Mutations in a minibinder against the ribonuclease P protein component

The target was the ribonuclease P protein component from unclassified Alphaproteobacteria.

Target sequence: MPSQPLERLRKRSEFLNVAKTGERYVTPAFIIQIYQRSPEGPFRYGITASRKVGGAVKRNRAKRRLRALLSQILSAMGRSGIDYVFIAREEILRRNFALMGQELEKALIKLHER

Starting binder sequence: HMTEEEKQKKFKELKELITPQIKKLMKEGYSMKKAVQIIVDIYYSNPAFAGYIEILDKLFDELEKEAAKQ

A model of the two together, with the target as the first chain:
Amino acid sequence: MPSQPLERLRKRSEFLNVAKTGERYVTPAFIIQIYQRSPEGPFRYGITASRKVGGAVKRNRAKRRLRALLSQILSAMGRSGIDYVFIAREEILRRNFALMGQELEKALIKLHER
Amino acid sequence: HMTEEEKQKKFKELKELITPQIKKLMKEGYSMKKAVQIIVDIYYSNPAFAGYIEILDKLFDELEKEAAKQ
């Protein structure tokens, strides 16, 4: 029933490396940063939330919504060797889910074209 | 448009629908944390529940707090 979990970034240094060296794309509800870590190997991803999202409950909710959005789309569209960081923005707490899915797909296409 | 009373009724309804599914996953060997994550992904992506996402937010806030105590 559930698929195998996607590989996650765990360390703060991994998140900082993608932020410093990677390319980024901004949408109303989230920011995507990518970094080609290696020509091969599994893609990995990390989720965090902007400080503007609010306190712990709202930050956890924002991250939960973002992870759910990613669960299907990143499985289909993730590319070998890339580290992805997704940053939830405050707007994710109220933005239409289908619209955010379309925005995520568009953002990944644009980032992958580079 | 839902009144506060209708929201509370729907919250209880969704909790009663979802709780057995989490318990089933835990019986299958998943931690409560992982079981909740699986259910979150199913319900947030399901168009039939698109109108209840804010109510699901509150339910999942509660379930994630419970899972963190495990």
């Amino acid at each position: 029933m559930p698929s195998q979990p996607l590989e996650r970034l765990r360390k703060r240094s991994e998140f900082l490396n993608v932020a410093k060296t990677g390319e980024r794309y901004v949408t109303p509800a989230f920011i995507i940063q990518i970094y080609q870590r290696s020509p091969e190997g599994p893609f990995r991803y990390g989720i965090t939330a902007s400080r503007k999202v609010g306190g712990a409950v709202k930050r956890n909710r924002a991250k939960r919504r973002l992870r759910a959005l990613l669960s299907q789309i990143l499985s289909a569209m993730g590319r070998s060797g890339i580290d992805y960081v997704f940053i939830a923005r405050e707007e994710i707490l109220r933005r239409n889910f289908a619209l955010m899915g379309q925005e995520l797909e568009k953002a990944l296409i644009k980032l992958h074209e580079r | 448009h839902m009144t506060e009373e209708e929201k509370q009724k729907k919250f209880k309804e969704l909790k009663e629908l979802i709780t057995p599914q989490i318990k089933k996953l835990m019986k299958e060997g998943y931690s409560m944390k992982k079981a909740v994550q699986i259910i979150v992904d199913i319900y947030y992506s399901n168009p039939a529940f698109a109108g209840y996402i804010e109510i699901l937010d509150k339910l999942f806030d509660e379930l994630e707090k419970e899972a963190a105590k495990q």

All structures and changes in binding described here were computed predictions, not measurements.

1. The first candidate carried two binder mutations, E to K at position 16 and L to K at position 17, and was superior to the starting design by the score. Both positions lay in helix 1, and neither made a lasting contact with the target before or after. The pair made the binder more positive, but the contacts did not explain the gain. This candidate became the current lead.

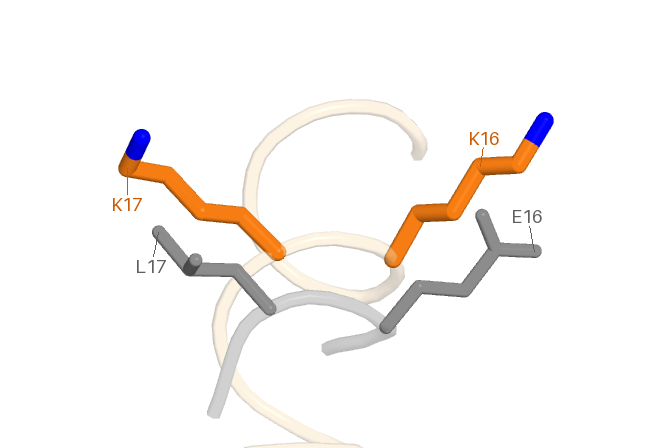
The binder mutations E to K at position 16 and L to K at position 17, with old side chains gray and new ones orange; target residues, blue in close-ups, are too distant to appear here. In every panel, a dashed line is a polar contact in that particular model; the text follows the consensus of the predictions, so the two can differ.

2. Changing D to Q at position 41 and S to Y at position 45 gave a candidate inferior to the current lead by the score. In helix 2, binder Q41 traded the salt bridge to target R67 for a hydrogen bond to target S71. Binder S45 had only grazed target Q72, whereas Y45 lay against target A68, L69, Q72 and F97 and hydrogen-bonded to the backbone of A68 and L69. Binder Q37 also lost touch with R67. The added surface apparently did not repay the losses, though neither mutation was tested alone.

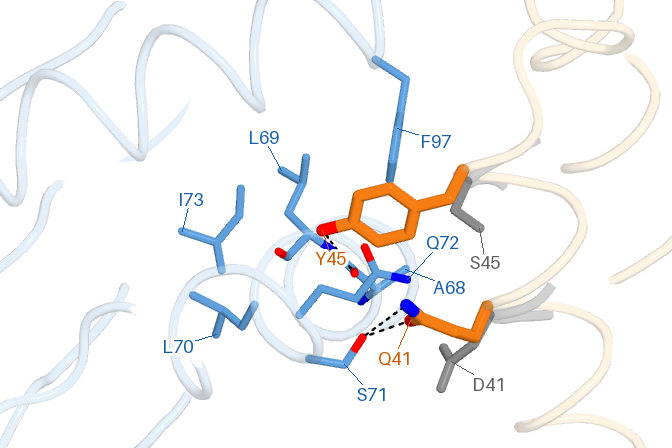
D to Q at position 41 and S to Y at position 45, with target residues including A68, L69, S71, Q72 and F97.

3. E to R at position 64 proved far inferior by the score. Binder E64, in helix 3, had rested against target R64 and formed a salt bridge with it. After the mutation the binder could not be placed reliably on the target, plausibly because an attractive pair had become a meeting of positive charges.

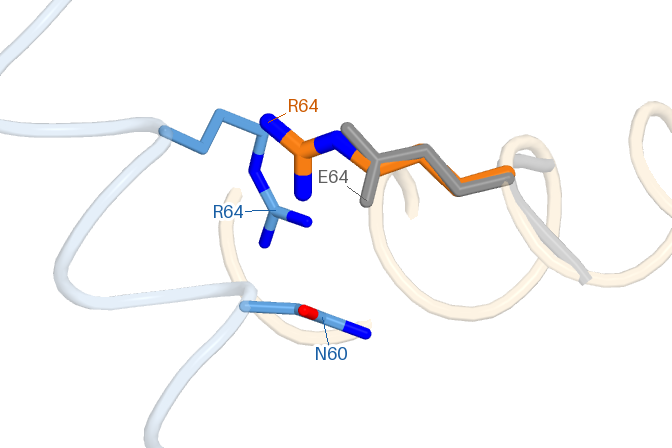
E to R at position 64, overlaid on the earlier pose beside target N60 and R64.

4. With E to A at position 54, the candidate was superior by the score. This helix 3 position had no persistent partner on the target with either side chain. Alanine generally favors helices and might have steadied this one, but the contacts offered no explanation. The current lead now carried K16, K17 and A54.

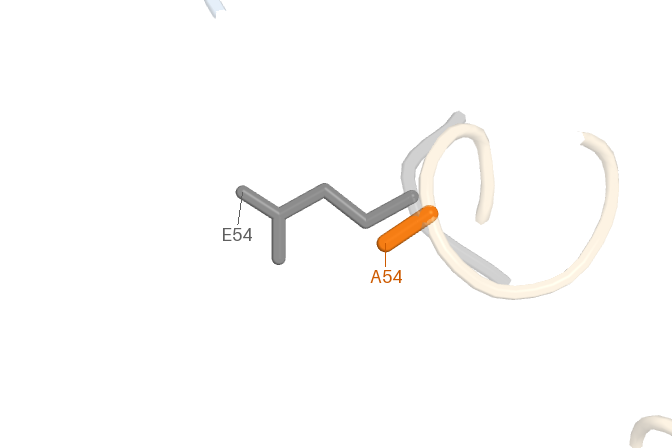
E to A at position 54, with no target residue near enough to be drawn.

5. The score rated E to Y at position 64 far inferior to the current lead. The tyrosine still touched target R64, but a neutral ring could not keep the salt bridge. Other contacts with that arginine went too: the hydrogen bond from binder Y44, the backbone hydrogen bond involving binder D57, and the packing of binder F60. This suggested that the glutamate helped hold the arginine where its other partners could reach it.

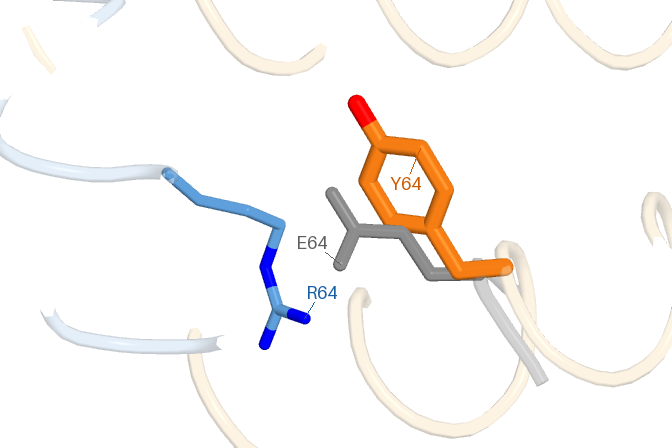
E to Y at position 64, shown with target R64.

6. A candidate with F to Y at position 60 was far inferior by the score. Binder F60 had presented its ring from helix 3 to target R64, and with tyrosine no dependable binding arrangement emerged. Since the side chains differ only by a hydroxyl, the site may have lacked either room or a hydrogen-bonding partner for that group.

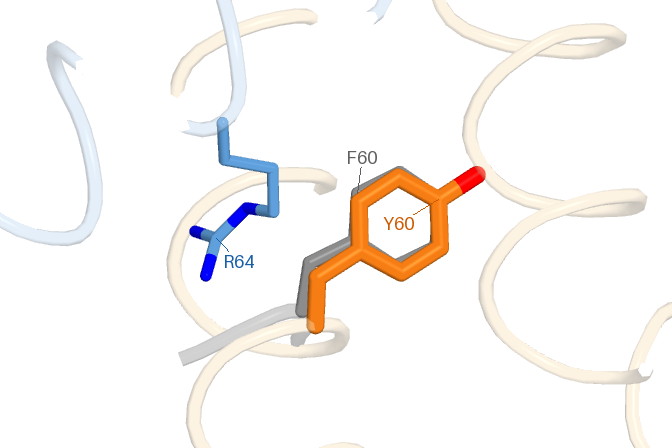
F to Y at position 60, next to target R64.

7. Q to S at position 37, combined with E to D at position 64, was inferior by the score. In helix 2, binder S37 hydrogen-bonded to target R67, against which the glutamine had leaned. Binder D64 kept the salt bridge to target R64 and added a hydrogen bond to target N60, but no longer packed against the arginine. Both shorter side chains thus exchanged packing for polar contacts, seemingly at a net cost that could not be divided between them.

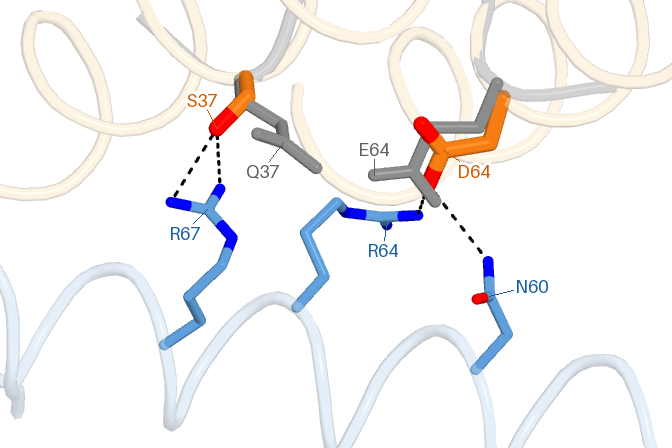
Q to S at position 37 and E to D at position 64, with target N60, R64 and R67.

8. Pairing F to W at position 60 with E to D at position 64 left the candidate far inferior by the score. Both original binder residues had contacted target R64, and without them the binder's placement was uncertain. Aspartate had allowed a salt bridge in candidate 7, so suspicion fell on the bulky tryptophan, although it was not tested separately.

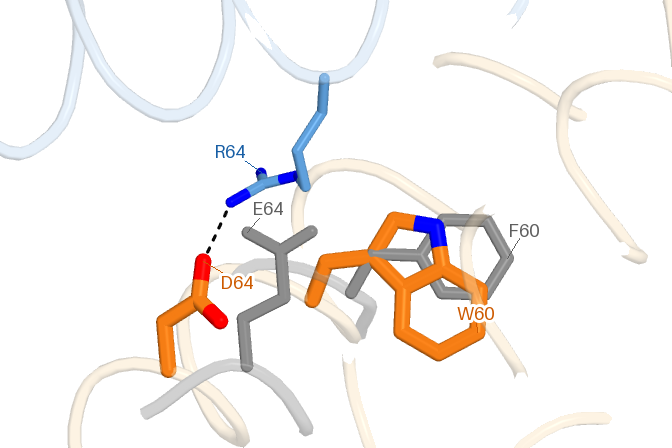
F to W at position 60 and E to D at position 64, around target R64.

9. By the score, M to F at position 32 was inferior to the current lead. Neither side chain at this helix 2 position engaged the target consistently, so the contacts left the result unexplained. A rigid ring may have fitted the binder's own structure less well than flexible methionine.

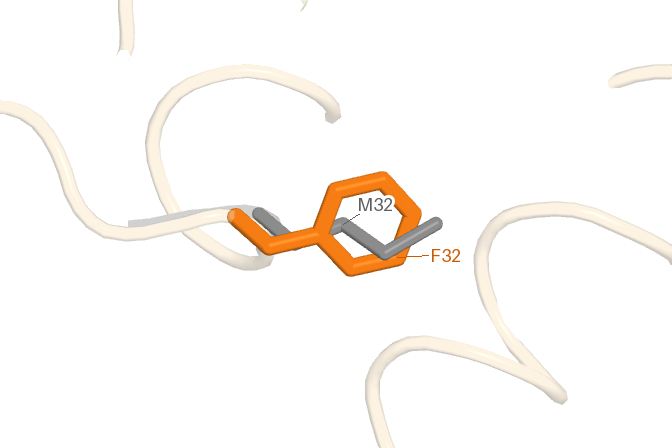
M to F at position 32, with no target residue within drawing range.

10. Q to S at position 37 together with D to E at position 61 came out far inferior by the score. In the current lead, binder Q37 touched target R67, while binder D61 in helix 3 formed salt bridges with target R61 and R64. The candidate yielded no trustworthy model of the complex. Its charge was unchanged, which pointed to side-chain length or shape at one or both sites.

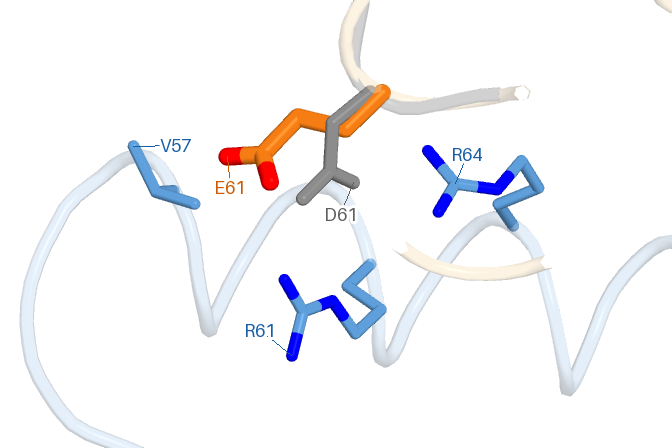
D to E at position 61, superimposed on the earlier pose with target V57, R61 and R64.

11. The candidate bearing D to E at position 57 and E to D at position 64 was far inferior by the score. Binder D57, in helix 3, had lain against target R61, made a backbone hydrogen bond with target R64 and formed a salt bridge with target R65. With this acid lengthened and binder E64 shortened, the binder found no well-defined position. The acids probably needed the proper reach as well as the proper charge.

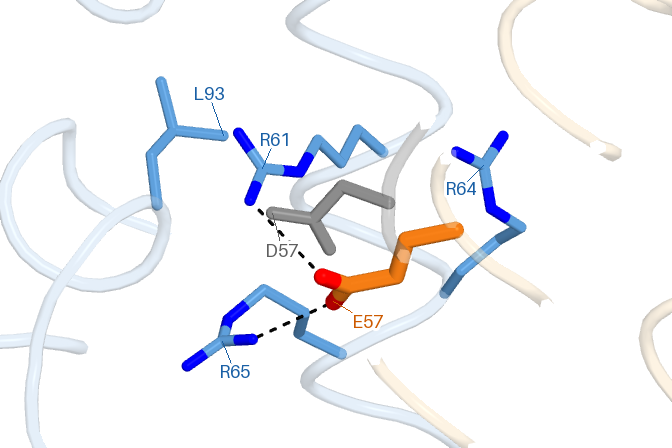
D to E at position 57, among target R61, R64, R65 and L93.

12. D to Y at position 41 and E to W at position 64 produced a candidate far inferior by the score. In the current lead, binder D41 paired with target R67 and touched target A68, while binder E64 paired with target R64. Large, neutral aromatics could preserve neither salt bridge, and no reliable binding mode was found. Lost charge and added bulk could both have contributed.

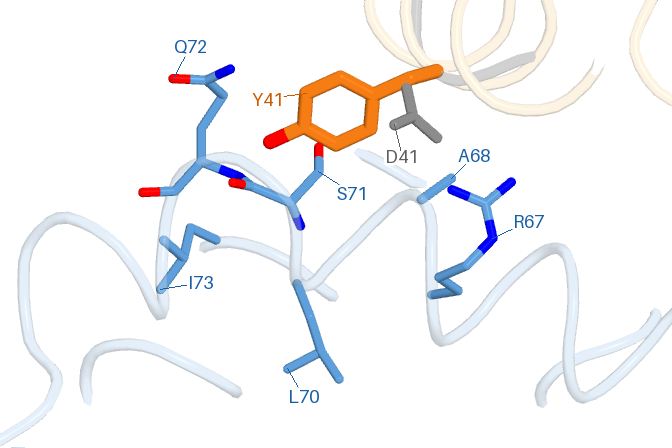
D to Y at position 41, laid onto the earlier pose near target residues including R67, A68, S71 and Q72.

13. When V to Y at position 40 accompanied D to Y at position 61, the result was far inferior by the score. Binder V40, in helix 2, had sat against target R64, and binder D61 had bridged target R61 and R64. The binder now docked differently, with its Y40 against target K52 and its Y61 lacking a regular partner. The original site apparently could not accommodate the two mutations together.

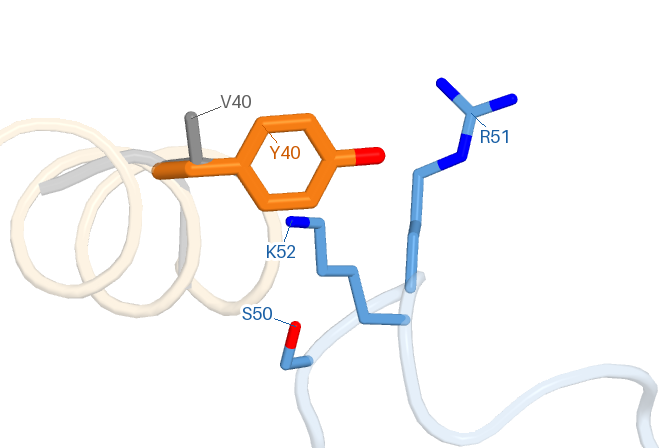
V to Y at position 40, with the old binder laid onto the new pose near target S50, R51 and K52.

14. On its own, D to E at position 61 was far inferior by the score. Binder E61 retained the salt bridges to target R61 and R64, and binder D41 gained a contact with target S71. However, target R64 lost its hydrogen bond with binder Y44 and its backbone hydrogen bond with binder D57. An extra methylene seemed enough to disturb the surrounding network, and this mutation could have accounted for much of the loss in candidate 10.

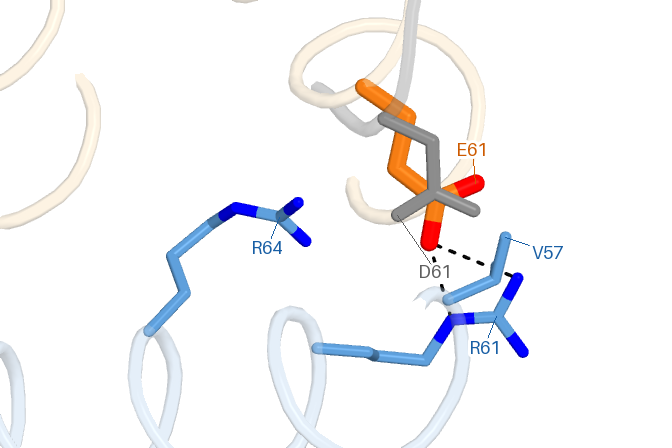
D to E at position 61, shown with target V57, R61 and R64.

15. The combination of Q to S at position 37 and D to K at position 61 ranked far inferior by the score. The binder took up another orientation, in which its S37 hydrogen-bonded to target R89 and its K61 made no stable contact. Repulsion was a likely cause, since the original arrangement would have put lysine beside target R61 and R64, though the serine may also have played a part.

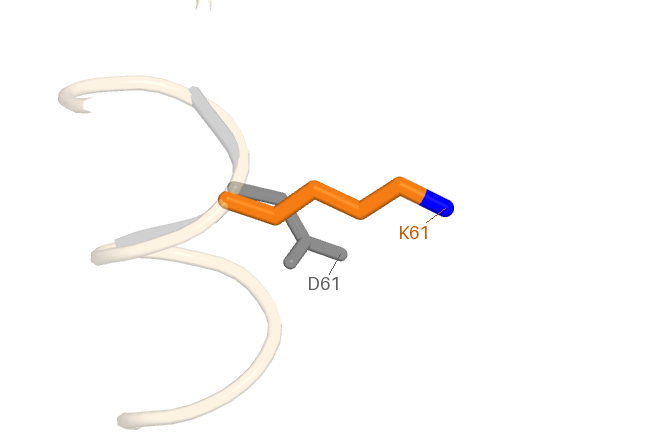
D to K at position 61, with the old binder overlaid on the new pose and no target residue close enough to show.

16. Mutating E to L at position 64 made the candidate far inferior by the score. Leucine maintained contact with target R64 but could not form the salt bridge. Together with the tyrosine in candidate 5, this implied that neither aliphatic nor aromatic packing could replace a negative charge here.

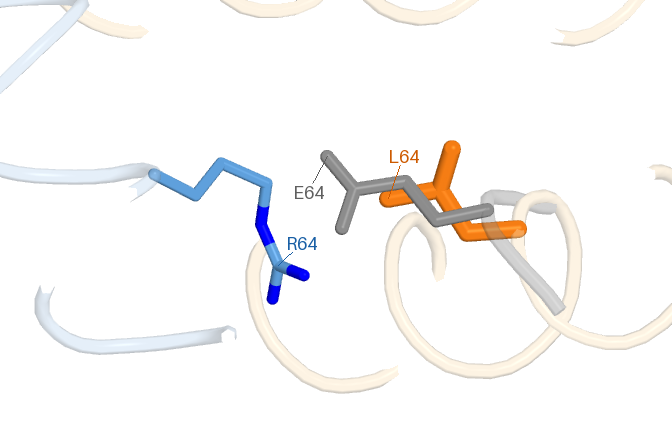
E to L at position 64, beside target R64.

17. Y to N at position 44 was, by the score, far inferior to the current lead. From helix 2, binder Y44 had hydrogen-bonded to target R64 and spread across target R64, R65, A68 and F97. Of these, the smaller asparagine kept only A68, adding a backbone hydrogen bond with target Q72. The binder shifted: its A50 met target Q72, its D57 left target R61 and gained a salt bridge with target R64, and its Q37 and D41 both parted from target R67. The broad ring therefore appeared to help seat the binder.

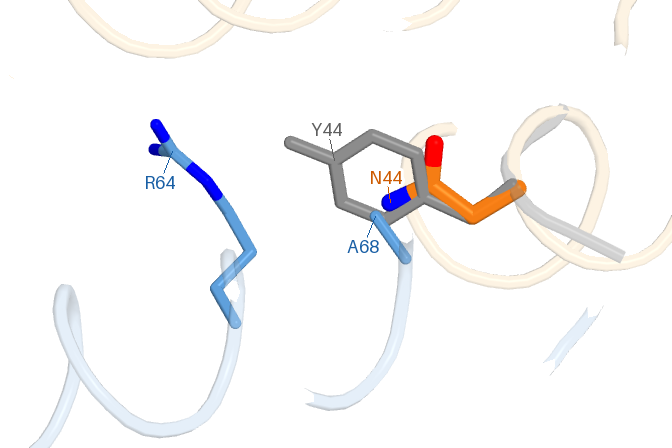
Y to N at position 44, with the old binder superimposed on the new pose near target R64 and A68.

18. M to F at position 32, joined by K to E at position 65, was superior by the score. Binder F32 still had no consistent target contact, but binder E65 in helix 3 reached target V57, which the lysine had not. Binder Q37 gained packing against target R64 and a hydrogen bond to its backbone, while binder Y44 lost its contacts with that arginine. Binder D41 exchanged its salt bridge to target R67 for contact with target S71. Because F32 alone had been inferior in candidate 9, the gain was attributable to E65, at least in the presence of F32. Reversing the charge near an arginine-rich surface may have helped, although E65 formed no salt bridge to the target. Both mutations were kept.

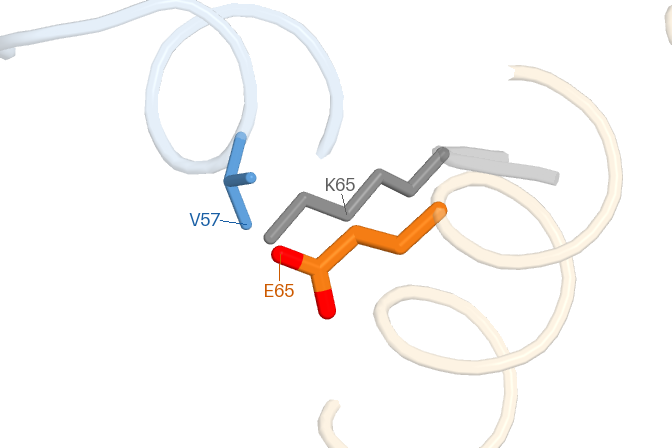
K to E at position 65, with the old binder laid onto the new pose beside target V57.

Candidate 18 was the best design overall, far superior to the start by the score and with a confidently predicted interface. It carried the new binder residues K16, K17, F32, A54 and E65.

Final binder sequence: HMTEEEKQKKFKELKKKITPQIKKLMKEGYSFKKAVQIIVDIYYSNPAFAGYIAILDKLFDELEEEAAKQ

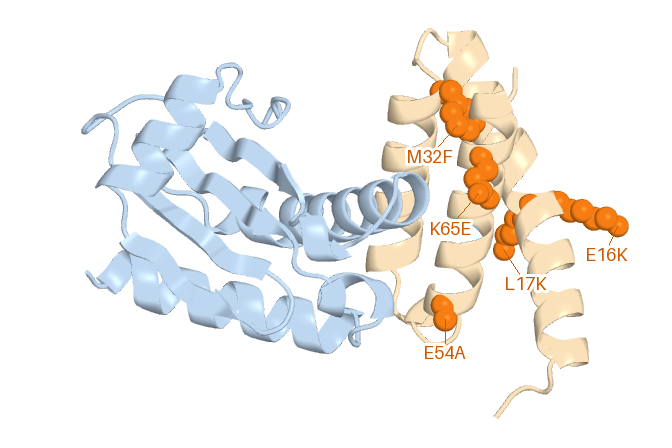
The whole final complex, with the target pale blue, the binder pale orange and the side chains that differ from the start as orange spheres.

The predictions favored a binder that surrounded target R64 and met the neighboring R61 and R65 with closely fitted acids. On binder helix 3, that meant D57 for target R65, D61 for target R61 and R64, and E64 for target R64. Length mattered as well as charge, most clearly at binder position 61, whereas the acid swaps at 57 and 64 were tried only in combinations. Nonpolar contacts complemented these pairs, with binder V40 and F60 against target R64, binder Y44 against target A68 and F97, and binder I53 against target F97. Binder Q37 supplied both packing and a hydrogen bond at target R64, while the salt bridge to target R67 was absent from the best design.

The predictions disfavored neutral or positive residues at binder positions 61 and 64, a longer acid at 61, a larger or more polar ring at 60, and a small polar replacement for the ring at 44. They favored leaving that core intact and varying positions outside it, since every improvement came from sites that had previously made no steady contact with the target.